Researcher: The target is a bacterial transcriptional regulator of the BadM/Rrf2 family, and the binder is a nanobody.

Target: MKINMETDYALRIMRCIAGRDSVTDAKTVSELVGVSLRFTLKILGKLTAGGVLLSHKGANGGYELSRPADRITMRQIIEIIDGPLVISRCLSENFVCRHENGTDSCDCFFNRVFDEINMTIAAKLDSVTIADAVIGRERAN

Starting nanobody: QVQLQESGGGLVQAGGSLRLSCAASGSIVSNNVLTWYRQAPGKQREWVATMDISGPAEYASSVEGRFTLSRDNAKNTVYLQMNSLKPEDTAVYYCNLMREDDNYWGQGTQVTVSS

Predicted starting complex, target first:
Amino acid sequence: MKINMETDYALRIMRCIAGRDSVTDAKTVSELVGVSLRFTLKILGKLTAGGVLLSHKGANGGYELSRPADRITMRQIIEIIDGPLVISRCLSENFVCRHENGTDSCDCFFNRVFDEINMTIAAKLDSVTIADAVIGRERAN
Amino acid sequence: QVQLQESGGGLVQAGGSLRLSCAASGSIVSNNVLTWYRQAPGKQREWVATMDISGPAEYASSVEGRFTLSRDNAKNTVYLQMNSLKPEDTAVYYCNLMREDDNYWGQGTQVTVSS
């Protein structure tokens, strides 16, 4: 699994917004995170469509969390940006294991091992919230 | 453009139940995130529950176990089943539909829970 640049910035944008007391406009987010306004708007759109941000239009508009920061996980953000968390082609819903002559059997030993690893990664990402990220930044910085 | 209409509010005794409905114009409920909020007089708007496209519904701690979201894509409607109601649940309930990079609000429906 490889976290791309867009996903990294999405996590930072969510942490930025979560650390503020009010609706935050995209220009302010762009400045605080250090990402171009155009790229910031792209990511904000995805996060809004994914249901973790609430957008407001108008001169006093911007973005806020759609729900409390302790109810938004790293996994949710990663999957909004990158799609379902899958470490192996065998775990993809479009993959057909050819172990049994072109059947779609899934009794492959290595597929089971990768499924267990994938579940472990998902559980860890589900355990880390945006609230944790805000607290962690305050302590490290 | 999307129009949302909440209904099903009213007066109920503590321990009672109500089912709120949020009907959307067009066939848009099936592929969008829908959220219920509530706001009591003099308080800030509170997140109640969210149902996204592919994940399970999520609930605020104050309502978990008592409230249930469901959707009926054929009727383009989302429901909030509210059981074991408490006076603290008294508020105006709003549905919100998140679509693309925008969101839409209903007008709200009053829920009053008497002790």

Where is the site?

Modeller: It spans helices, strands and loops, mainly within target residues 42 to 80. Both chains are numbered sequentially, without an antibody scheme. Every structure and binding outcome here is computed, not measured.

Researcher: Imagine a mutant with V33Y in CDR1 and D101Q in CDR3. How does its affinity compare?

Modeller: Predicted affinity is lower, so the starting design remains the current lead. V33 rests against target G51, and D101's backbone hydrogen-bonds to target S55. The mutant has no reliable pose, and neither swap can be singled out.

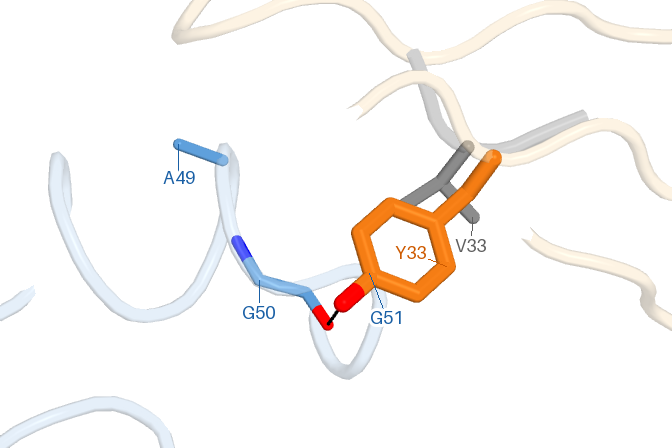
V33Y near target A49, G50 and G51, with the old side chain gray, the new one orange and target residues blue. These views use one predicted model apiece and draw its polar contacts as dashes; the discussion ignores those that don't recur across predictions.

Researcher: Does N103S in CDR3 weaken binding?

Modeller: It is predicted to be about equivalent, and isn't kept. N103 lies against target L54 and hydrogen-bonds to target S55, while serine only grazes S55. Those contacts seem dispensable here.

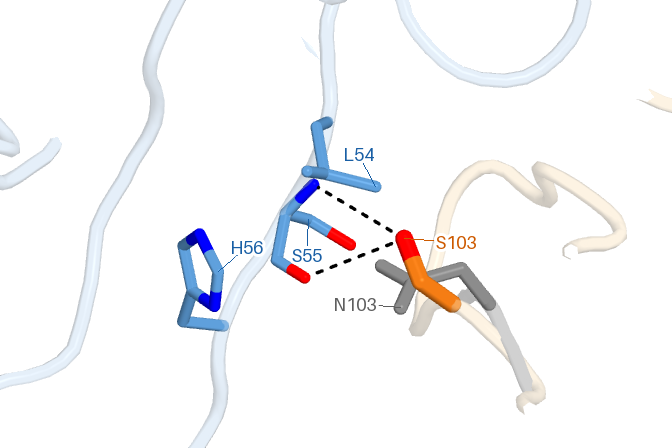
N103S beside target L54, S55 and H56.

Researcher: Do G55W in CDR2 and E100F in CDR3 improve binding?

Modeller: Yes, predicted binding rises, and this becomes the current lead. Binder G55 had no stable contact, whereas tryptophan reaches target R75, Q76 and E79. F100 trades a backbone hydrogen bond with target A49 for packing against target G45 and K46. Both rings plausibly bury helix surface, though the credit can't be divided.

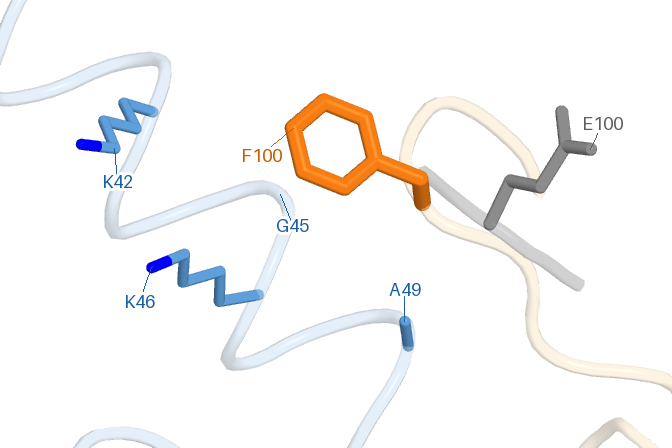
E100F with target K42, G45, K46 and A49.

Researcher: Does D102G in CDR3 outperform the current lead?

Modeller: No, it is predicted to do far worse. D102 forms a salt bridge with target K57, and with glycine no dependable pose emerges. This version of the loop may need that anchor.

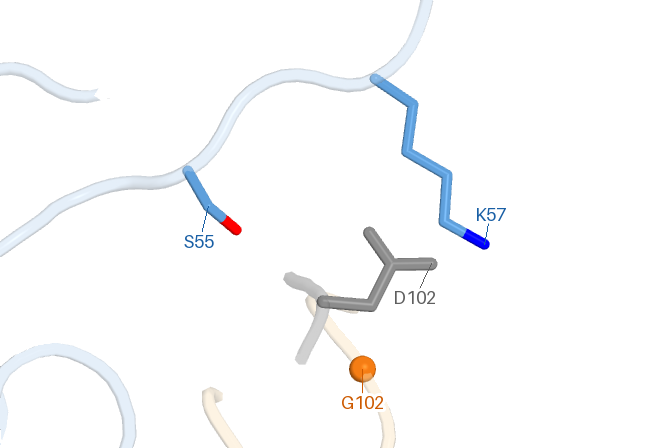
D102G, overlaid on the earlier design's pose, near target S55 and K57.

Researcher: How would D102E compare?

Modeller: Modelled affinity is lower, so D102 stays. The salt bridge to target K57 survives, but F100 leaves target G45 and K46. Backbone hydrogen bonds return from position 100 to target A49 and from D101 to target S55. The longer side chain may shift the loop.

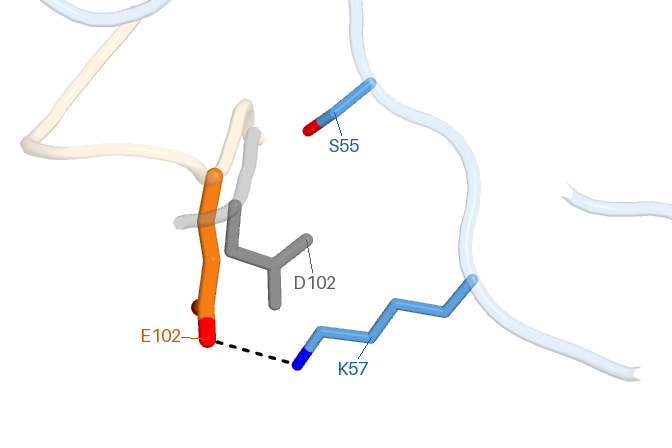
D102E beside target S55 and K57.

Researcher: Do Y59V in CDR2 and D101F make a weaker binder?

Modeller: Yes, far weaker in the prediction, so both are dropped. Y59's backbone hydrogen-bonds to target R71, and D101 now only brushes target S55 and K57. The mutant's placement is uncertain, leaving the cause unclear.

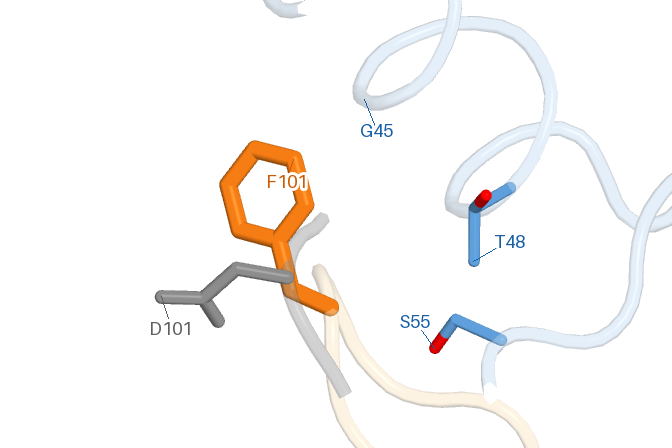
D101F with target G45, T48 and S55.

Researcher: Does V33I alone help?

Modeller: No, computed binding is far worse, and valine stays. It sits against target G51, while the isoleucine mutant has no trustworthy pose. The contacts don't explain so large an effect from one extra carbon.

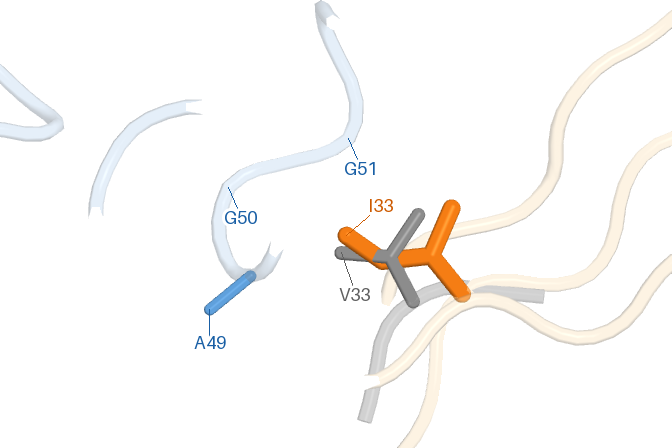
V33I near target A49, G50 and G51.

Researcher: Do R99E and F100Y in CDR3 beat the current lead?

Modeller: No, they are predicted to fall far short and aren't kept. R99 skims target T48 and A49, and F100 covers target G45 and K46. Without a credible pose, I can't separate the charge reversal from the added hydroxyl.

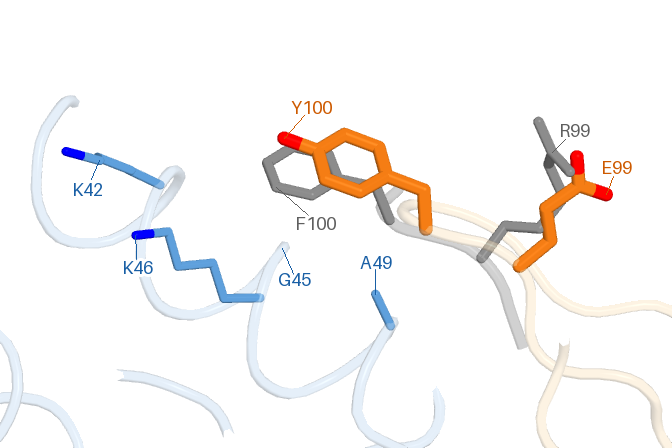
R99E and F100Y with target K42, G45, K46 and A49.

Researcher: Suppose CDR3 takes M98S and N103S together. What happens to affinity?

Modeller: It is predicted to be far higher, giving a new current lead. M98 lay against target G51 and S66, whereas S98 lightly touches target T48, A49 and G51. S103 keeps only the hydrogen bond to target S55's backbone. Smaller residues may let the loop settle. N103S was neutral earlier, which hints at M98S, but that swap is never tested alone.

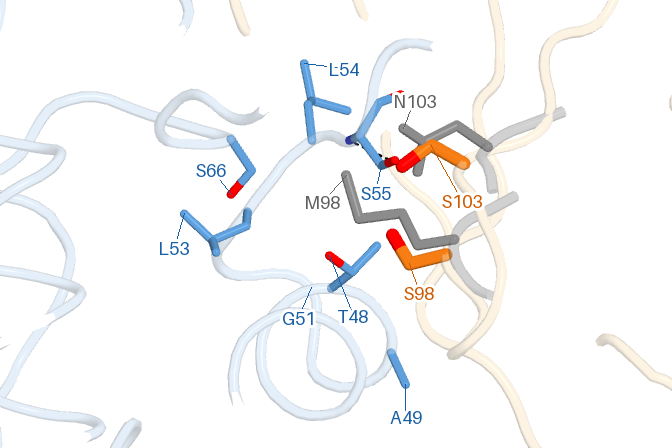
M98S and N103S among target T48, A49, G51, L53, L54, S55 and S66.

Researcher: Does D102G weaken this version?

Modeller: No, it is predicted to strengthen it, and is carried forward. The salt bridge to target K57 and a hydrogen bond to target S55 go, and glycine just grazes target T48 and S55. Framework Y37, however, gains packing against target S66. With the serines present, flexibility may matter more than the anchor, so the same swap can act oppositely in different backgrounds.

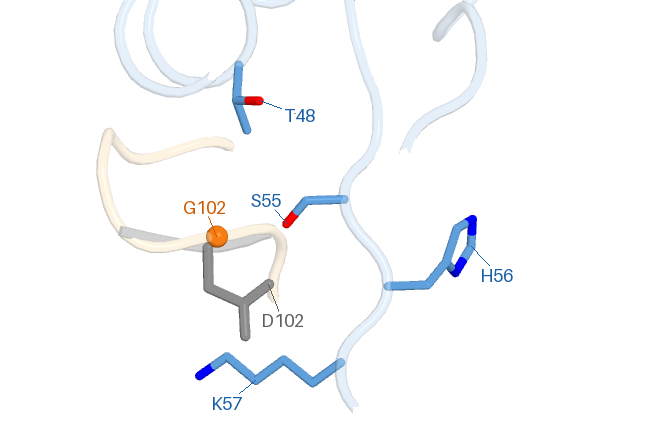
D102G near target T48, S55, H56 and K57.

Researcher: Does D52F in CDR2 improve binding?

Modeller: Yes, predicted binding improves, and it joins the current lead. Aspartate hardly reached target G50, while phenylalanine lies against target R67, and aromatic rings often suit arginine's flat side chain. W55 also exchanges packing on target R75 and E79 for packing on target I80 and a hydrogen bond to E79.

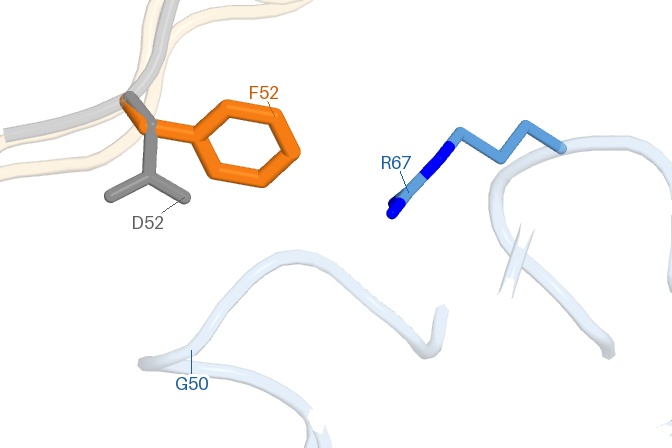
D52F with target G50 and R67.

Researcher: Does a mutant with V33T and W55T do better?

Modeller: No, it is expected to do worse, and isn't kept. T33 holds target G51 but loses G50, and T55 gives up tryptophan's contacts with target Q76, E79 and I80. New packing by S98 on target T48 and F100 on target K42 apparently doesn't compensate. I suspect the missing ring, but the swaps aren't separated.

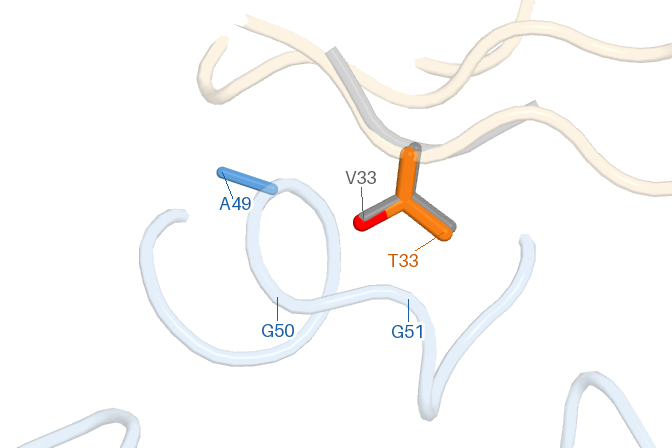
V33T near target A49, G50 and G51.

Researcher: How do W55H and the CDR3 swap N96F compare?

Modeller: Predicted affinity is far lower, so neither stays. W55 spanned target Q76, E79 and I80, while N96 only brushed target L54. No convincing pose remains, and either the smaller ring at 55 or the bulk at 96 could be responsible.

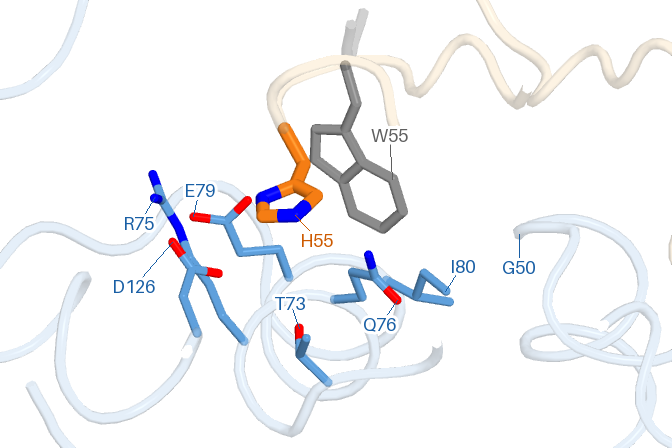
W55H with target G50, T73, R75, Q76, E79, I80 and D126.

Researcher: Does N96Y by itself weaken binding?

Modeller: Yes, in the prediction, so N96 stays. Tyrosine packs against target L54, and S98 and S103 gain hydrogen bonds to target T48 and S55, but Y37 loses its packing on target S66. The ring may nudge the framework away, and added contacts don't guarantee a gain.

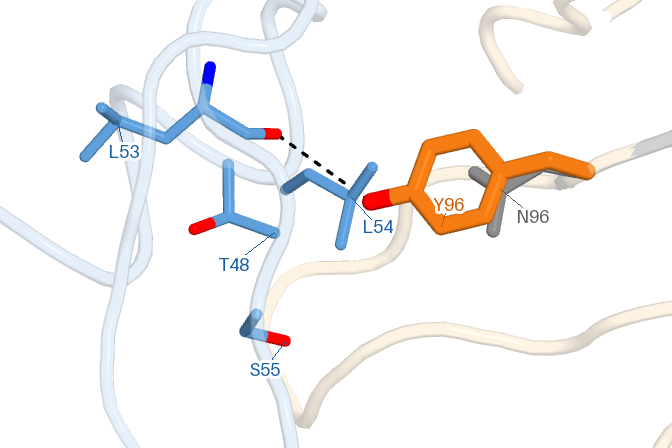
N96Y among target T48, L53, L54 and S55.

Researcher: Do V33M and F100Y help?

Modeller: No, modelled binding is worse, and both are dropped. M33 still meets target G50 and G51, Y100 still meets target G45 and K46, and S98 moves from target A49 to T48. Such similar contacts don't explain the decline.

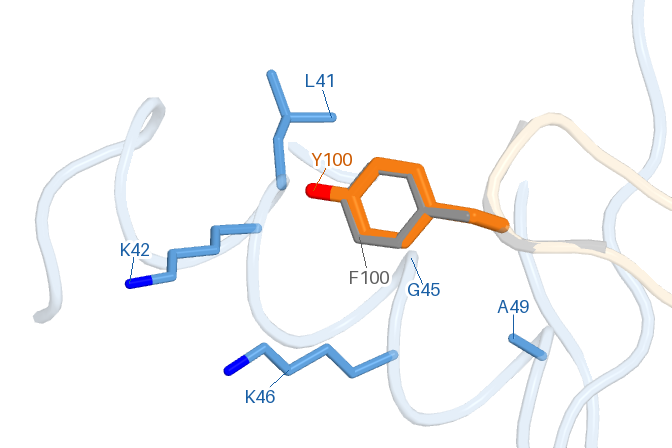
F100Y with target L41, K42, G45, K46 and A49.

Researcher: Does R99L outperform the current lead?

Modeller: No, it is predicted to be on par, so R99 stays. Either residue only skims target G45, T48 and A49, though S98 loses its packing on A49. The positive charge seems unnecessary.

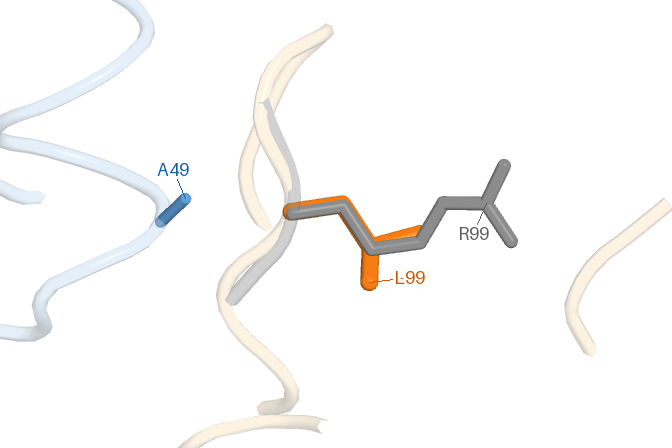
R99L near target A49.

Researcher: And how would D101G compare?

Modeller: Predicted affinity is roughly unchanged, and D101 stays. Aspartate and glycine both scarcely reach target K57, suggesting this side chain contributes little. S98 again shifts from target A49 to T48.

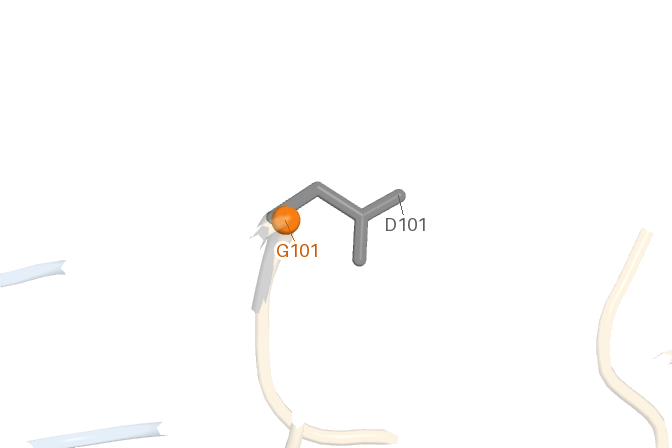
D101G, with no target residue close enough to draw.

Researcher: Which design is best overall?

Modeller: The one carrying D52F, G55W, M98S, E100F, D102G and N103S. It is predicted to bind far better than the start, with a confidently modelled interface.

Its sequence: QVQLQESGGGLVQAGGSLRLSCAASGSIVSNNVLTWYRQAPGKQREWVATMFISWPAEYASSVEGRFTLSRDNAKNTVYLQMNSLKPEDTAVYYCNLSRFDGSYWGQGTQVTVSS

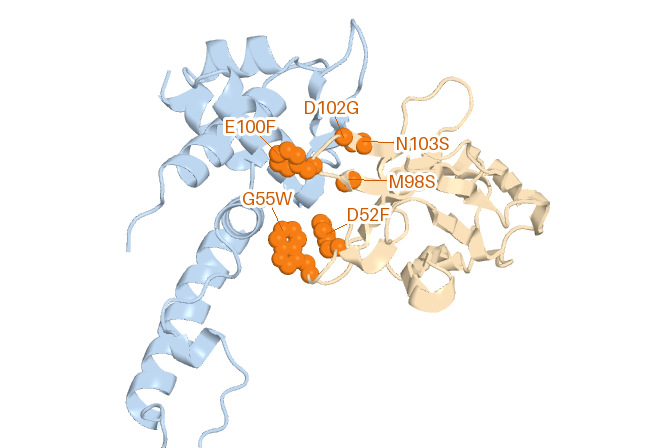
The final complex, with the target pale blue, the binder pale orange and side chains differing from the start as orange spheres.

Researcher: So what does this target want from a binder?

Modeller: The predictions favor aromatics at three binder positions: F52 against target R67, W55 across target Q76, E79 and I80, and F100 over target G45 and K46. They favor a compact CDR3, with serines at 98 and 103 and, once those are present, glycine at 102.

Several contacts persist from the start, though their side chains are mostly untested. Binder Y37 meets target S66, W47 covers target R67, P68 and R71, and W105 lies on target L54. Binder R45 and E58 form salt bridges with target E64 and R67, and Y59's backbone bonds to target R71.

The predictions also favor keeping valine at 33, against target G50 and G51, and avoiding aromatics at 96. Smaller residues at 55 and tyrosine at 100 fare poorly, though only in paired swaps. Leucine at 99 and glycine at 101 appear tolerated, without gain.